# A minibinder for a DUF4939 protein from Austropuccinia psidii

The target is a DUF4939 domain-containing protein, or possibly one domain of it, from the rust fungus Austropuccinia psidii MF-1. The site spans helices and neighbouring loops that mix hydrophobic, polar and charged side chains.

Target sequence: MKAPYSFDGTKAYKLRVFIQSCQLIFHNETENFYSDRKKVLYSISFLTGRAGKWIEPYLPNISNEDPSYLLNNLQLFETQLFTLFSDPKEVRKAEKELDNIMMKESGQVSFYIADFRSLISRIGD

The 64-residue starting binder: MTREEVIAELRQVNRQLLEAMRHNRALFAKYGDSDDKEAQAEVFKATKEVERLAQRQDELKAML

In silico complex, binder last:
């Protein structure tokens, strides 16, 4: 069985590999991974370090059934992981470049920033 | 099962799931991504326990 390597949030280049490894598992075991909650809980099992500390405050409310709650929403979970643990220097650089470029938009990092804003609005801004 | 029995078991499963999730995270703090066969077996067992409890949680909720 190929379990995902753990993700501790310190090496941003590993984030996409981690997400892809989890997605591969979900596709290979569709009967077991029939819901976003099962997928999110599986992924959380391999979070350590900074990423583990980030998720810990959500665990006590594991009985929450709201579809918009982080533990019940795979897209939100993956988006927040990306926003918080992608290369912070690259996110800050992209934000600065957006401010300074004036009329020119986007790029891969700009896509990540848009996902973060969507995430913040779902948490109840 | 009666509704009261389902609710009681669901509370127990929720507590067990939280403990199982934290146990899995502690294993990674202890072993990291070791290629050691015993460490991998512990991680696998801990992961399967989380999956079992999550499935039981869903089964119990469906009884309500």
């Amino acid at each position: 069985m190929k379990a995902p390597y753990s993700f501790d949030g310190t090496k941003a280049y590993k984030l996409r590999v981690f997400i892809q490894s989890c997605q591969l598992i979900f596709h290979n075991e569709t009967e077991n991974f029939y819901s976003d909650r099962k997928k999110v809980l599986y992924s959380i099992s391999f979070l350590t370090g900074r990423a583990g500390k980030w998720i810990e405050p959500y665990l006590p409310n594991i009985s929450n059934e709201d579809p918009s709650y982080l533990l019940n929403n795979l897209q939100l979970f993956e988006t927040q992981l990306f926003t918080l643990f992608s290369d912070p220097k690259e996110v800050r650089k992209a934000e600065k470049e957006l401010d300074n470029i004036m009329m020119k938009e986007s790029g891969q990092v700009s896509f990540y920033i848009a996902d973060f804003r969507s995430l913040i609005s779902r948490i109840g801004d | 099962m009666t509704r009261e029995e389902v609710i009681a078991e669901l509370r127990q499963v929720n507590r067990q799931l939280l403990e199982a999730m934290r146990h899995n995270r502690a294993l990674f703090a202890k072993y990291g991504d070791s290629d050691d066969k015993e460490a991998q077996a512990e991680v696998f067992k801990a992961t399967k326990e989380v999956e079992r409890l999550a499935q039981r949680q869903d089964e119990l909720k469906a009884m309500l």

The binder meets the site with two helices and the loop between them. All structures and binding effects here are model predictions, and experiments might show otherwise. Each round mutates the working design, the best so far, and is compared with it.

## Charged and polar contacts along both helices

What does R22N do to the binder's first helix?

Predicted affinity decreases sharply, and the starting design stays. Arg22 forms a salt bridge with the target's Glu56, while the Asn22 variant cannot be placed reliably. Short, neutral asparagine probably cannot replace that charge pairing.

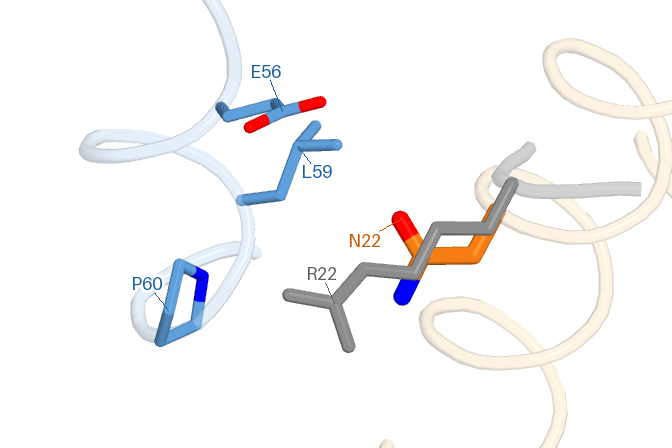
R22N near Glu56, Leu59 and Pro60, with the old side chain gray, the new one orange and target residues blue. The close-ups each come from a single predicted structure, whose polar contacts are dashed; the discussion ignores those that don't recur across predictions.

How does Q55E, in the second helix, fare?

Predicted affinity is about the same, and the mutation is not kept. Gln55 only grazes the target's Asn32, Tyr34 and Lys38, and Glu55 still just brushes the last two. The new negative charge makes no salt bridge with that lysine.

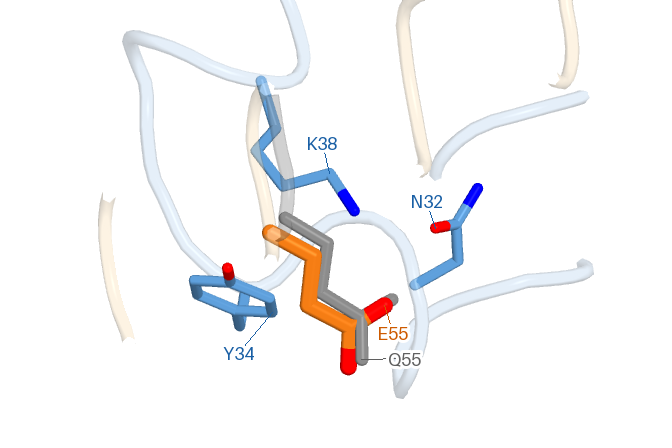
Q55E beside the target's Asn32, Tyr34 and Lys38.

What happens with N24H + A54L, one mutation in each helix?

This variant is expected to be a much weaker binder and is dropped. Beforehand, Asn24 rests against the target's Ser45, and Ala54 skims its Lys38 and Leu41. Afterwards no dependable pose emerges. Either larger side chain might crowd the interface.

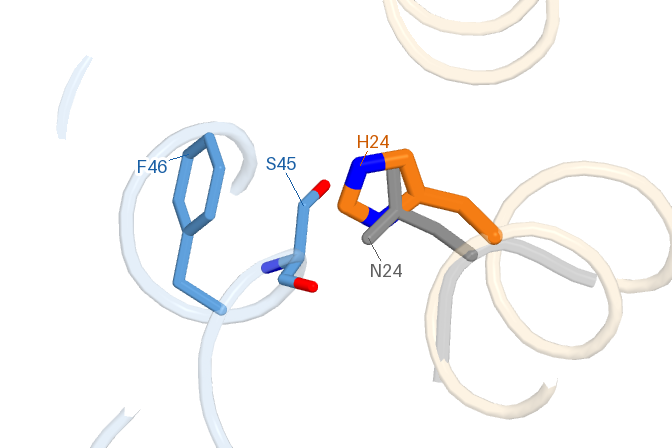
N24H with the target's Ser45 and Phe46.

## Around the binder's loop

What comes of F28H, late in the first helix?

Predicted affinity increases greatly, and this becomes the working design. Phe28 lies against the target's Ser6, Ser45, Phe46 and Thr48. His28 keeps the Phe46 contact and hydrogen-bonds to the Ser45 backbone, while the binder's Ala54 settles against the target's Lys38. A smaller, polar ring may suit this partly polar surface.

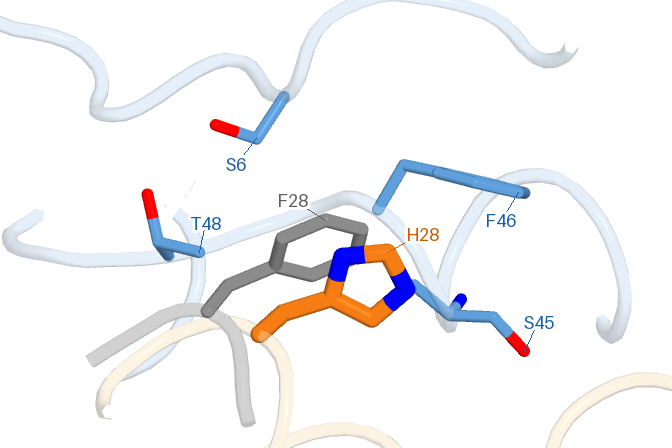
F28H among the target's Ser6, Ser45, Phe46 and Thr48.

How do two aromatic rings, D33Y + D58F, affect binding?

Predicted affinity is far lower, so both aspartates stay. Asp33, in the loop, touches the target's Tyr5 and hydrogen-bonds to its Ser6. Asp58, in the second helix, hydrogen-bonds to the target's Tyr34. The variant has no trustworthy pose, perhaps from added bulk or lost polar contacts at either position.

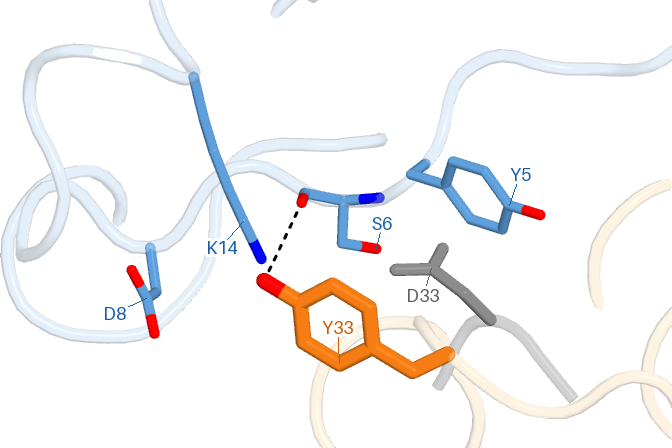
D33Y near the target's Tyr5, Ser6, Asp8 and Lys14.

## The middle of the first helix

Where does L18I + M21I lead?

The result is expected to be a much stronger binder, and both mutations are carried forward. Leu18 touches the target's Leu59 and Pro60, and Ile18 adds Ile62. Met21 lies on the target's Leu41 and Ile44, whereas Ile21 meets Ile44, Ser45 and Leu59.

Elsewhere, the binder's Asn14 reaches the target's Ile62 and its Asn24 bonds to the Ser45 backbone, while its His28 and Asp33 lose hydrogen bonds. Compact, branched side chains may fit this hydrophobic patch more snugly, though neither mutation can be credited alone.

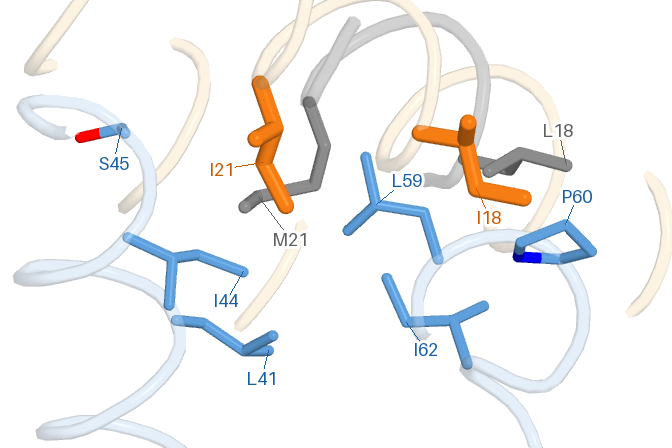
L18I + M21I against the target's Leu41, Ile44, Ser45, Leu59, Pro60 and Ile62.

What about lengthening an amide with N24Q?

Predicted affinity is higher, and Gln24 joins the working design. Like Asn24, it touches the target's Ser45 and hydrogen-bonds to its backbone, but the bond to the serine side chain goes. The binder's Glu51 also lets go of the target's Asn32 and Tyr42. These contacts do not explain the gain.

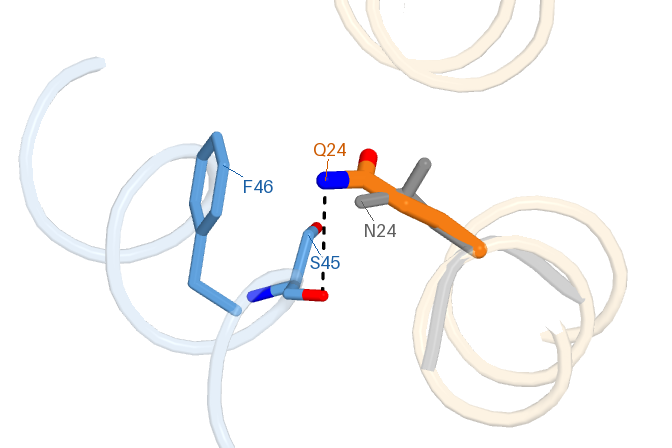
N24Q next to the target's Ser45 and Phe46.

What follows from R25L?

There is a large decrease in predicted affinity, so Arg25 stays. It hydrogen-bonds to the backbone of the target's Leu47 and Gly52 and forms a salt bridge with Glu56. Leu25 merely leans on the target's Ser45 and Leu47. Losing that polar network probably outweighs the hydrogen bonds that the binder's His28 and Asp33 regain.

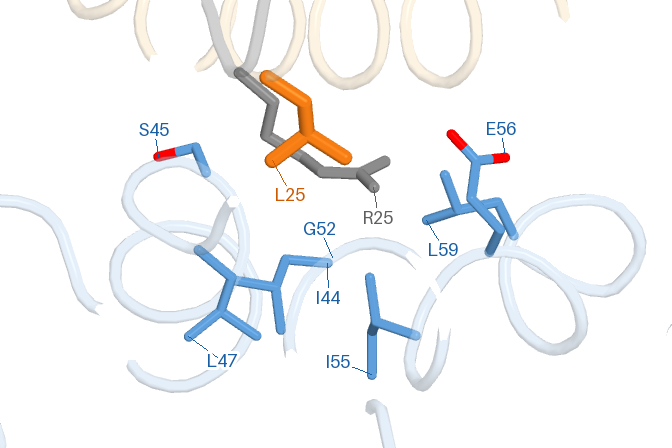
R25L with the target's Ser45, Leu47, Gly52 and Glu56.

## Facing the target's Leu59 and Ile62

How does the design respond to I18W?

Predicted affinity decreases steeply, and tryptophan is set aside. Ile18 nestles against the target's Leu59, Pro60 and Ile62, but with Trp18 the binder's placement becomes uncertain. The double ring may be too large for this spot.

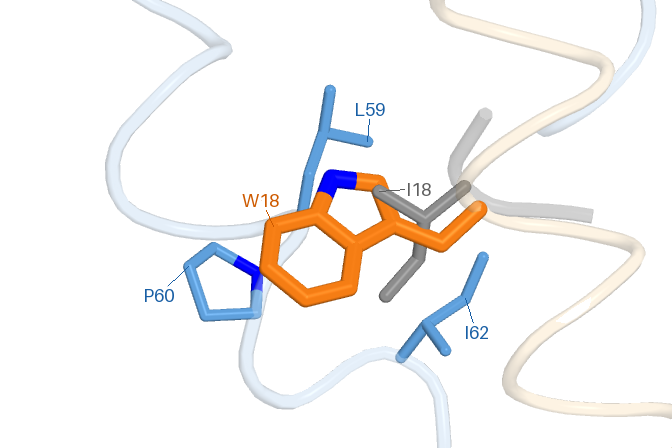
I18W facing the target's Leu59, Pro60 and Ile62.

And L17F, one position earlier?

It is expected to be a far weaker binder, and Leu17 remains. The leucine contacts the target's Ile62, whereas the phenylalanine variant yields no convincing complex. Both are hydrophobic, so size or shape is the likely difficulty.

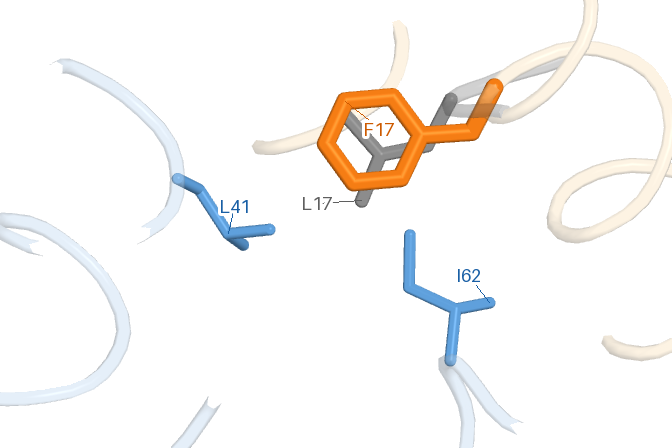
L17F near the target's Leu41 and Ile62.

What is the effect of two shorter side chains, I21V + Q24D?

Predicted affinity is lower, and neither is adopted. Val21 holds the target's Leu59 but loses Ile44 and Ser45. Asp24 bonds to the Ser45 side chain instead of its backbone, which the binder's His28 now engages. The binder's Asn14 also leaves the target's Ile62. Reduced reach at either position could account for the loss.

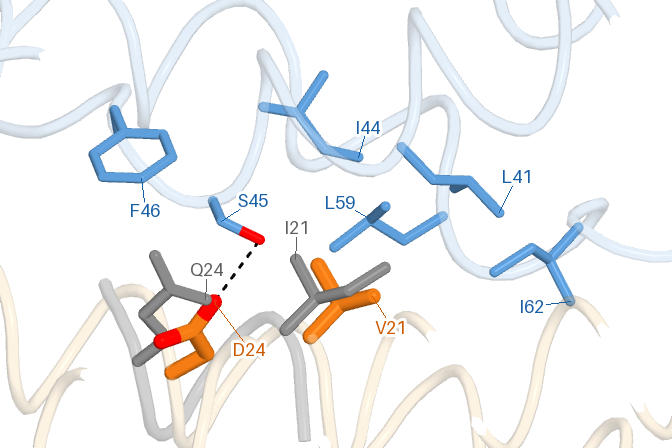
I21V + Q24D with the target's Ile44, Ser45, Phe46 and Leu59.

## Facing the target's Ser45 and Glu56

What if the arginine shifts one place, through Q24R + R25H?

Predicted affinity is much lower, and the working design stands. Arg24 lies on the target's Ser45 and Phe46 without glutamine's backbone hydrogen bond. His25 bonds to the backbone of the target's Ile44 and Leu47 but loses Gly52 and Glu56. An arginine next door apparently cannot substitute for Arg25.

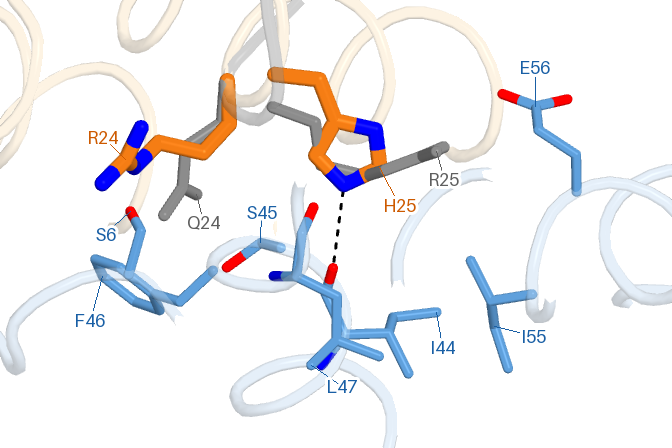
Q24R + R25H around the target's Ile44, Ser45, Phe46, Leu47 and Glu56.

How does R22W + R25G turn out?

A much weaker binder is expected, and the pair is discarded. Both salt bridges to the target's Glu56 vanish, and the binder adopts another pose. Trp22 now touches the target's Val91, while Gly25 has no lasting partner. This suggests that the arginines help orient the binder.

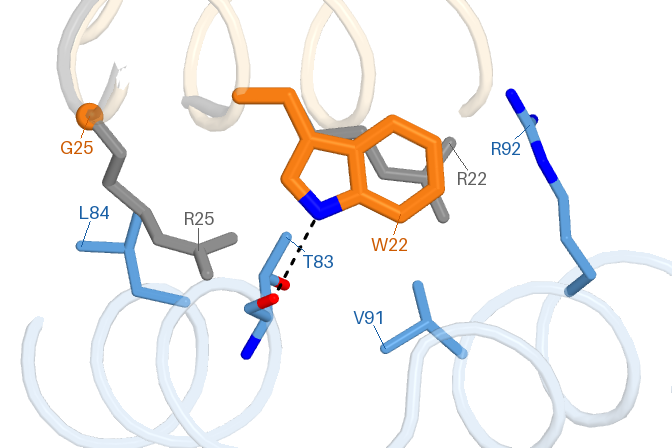
R22W + R25G near the target's Thr83, Leu84, Val91 and Arg92, with the old binder laid onto the new pose.

What does R25P + D33A bring?

Predicted affinity decreases greatly, so neither is retained. Pro25 touches the target's Thr48 in place of arginine's salt bridge and backbone bonds, and Ala33 loses the target's Tyr5. Proline may also distort the helix, but the two mutations' effects cannot be separated.

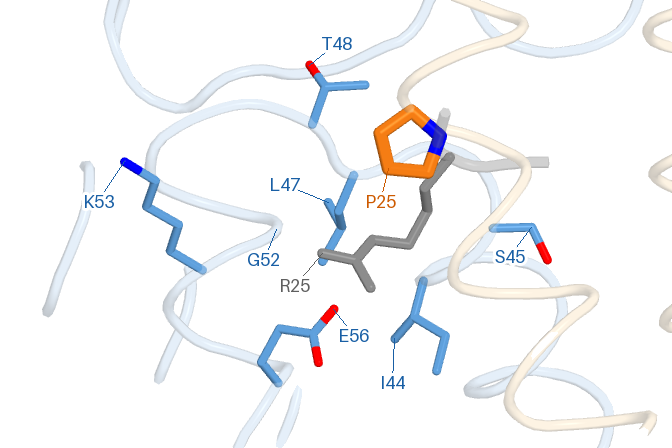
R25P with the target's Leu47, Thr48, Gly52 and Glu56.

How does R22V compare with the working design?

Its predicted affinity is far lower, and Arg22 is kept. Val22 gives up the salt bridge to the target's Glu56 and only grazes Leu59, while the binder's Ile18 slips off the target's Pro60. Despite new hydrogen bonds elsewhere, the missing charge seems costly, as with R22N.

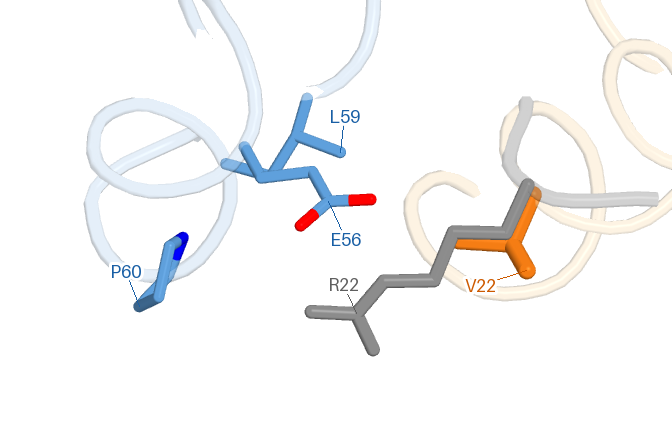
R22V beside the target's Glu56, Leu59 and Pro60.

What results from R25E + D58N?

The variant is expected to be a much weaker binder and is not taken up. Arg25 pairs with the target's Glu56, and Asp58 bonds to its Tyr34. With the replacements, no reliable pose is found. Glu25 would plausibly repel Glu56, although Asn58 may contribute too.

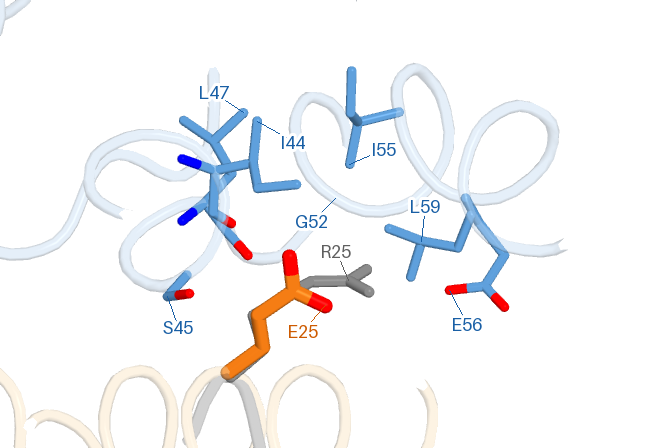
R25E near the target's Leu47, Gly52 and Glu56, with the variant laid onto the earlier design's pose.

## The whole interface

The best design carries L18I + M21I + N24Q + F28H. Its predicted affinity is far higher than that of the starting binder, and its interface is modelled with confidence.

Final sequence: MTREEVIAELRQVNRQLIEAIRHQRALHAKYGDSDDKEAQAEVFKATKEVERLAQRQDELKAML

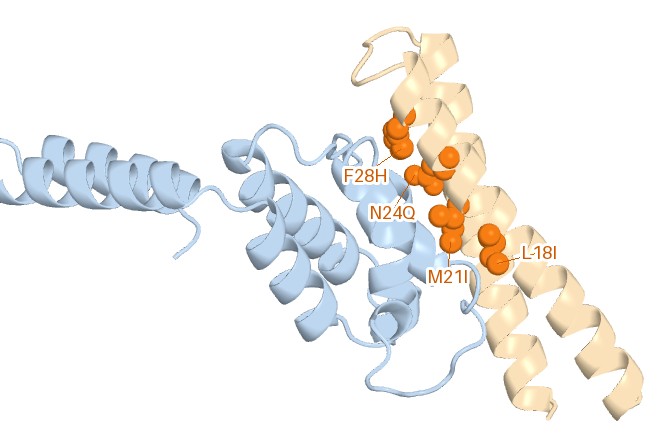
The final complex, with the target pale blue, the binder pale orange and side chains that differ from the start as orange spheres.

What does this target want from a binder?

The predictions favor arginines at binder positions 22 and 25, both pairing with the target's Glu56, with Arg25 also bonding to the target's backbone. Every variant lacking either has much lower predicted affinity.

Against the target's Ile44, Leu59, Pro60 and Ile62, they favor medium-sized aliphatic side chains: the binder's Leu17, Ile18 and Ile21. Large rings at 17 or 18 are best avoided. Near the target's Ser45 and Phe46, they prefer glutamine to asparagine at binder position 24, and histidine to phenylalanine at 28.

The binder's Asp33, Ala54 and Asp58 meet the target's Tyr5, Lys38 and Tyr34, respectively. Since these change only in paired mutations, the predictions give more tentative support to keeping them and avoiding bulky replacements.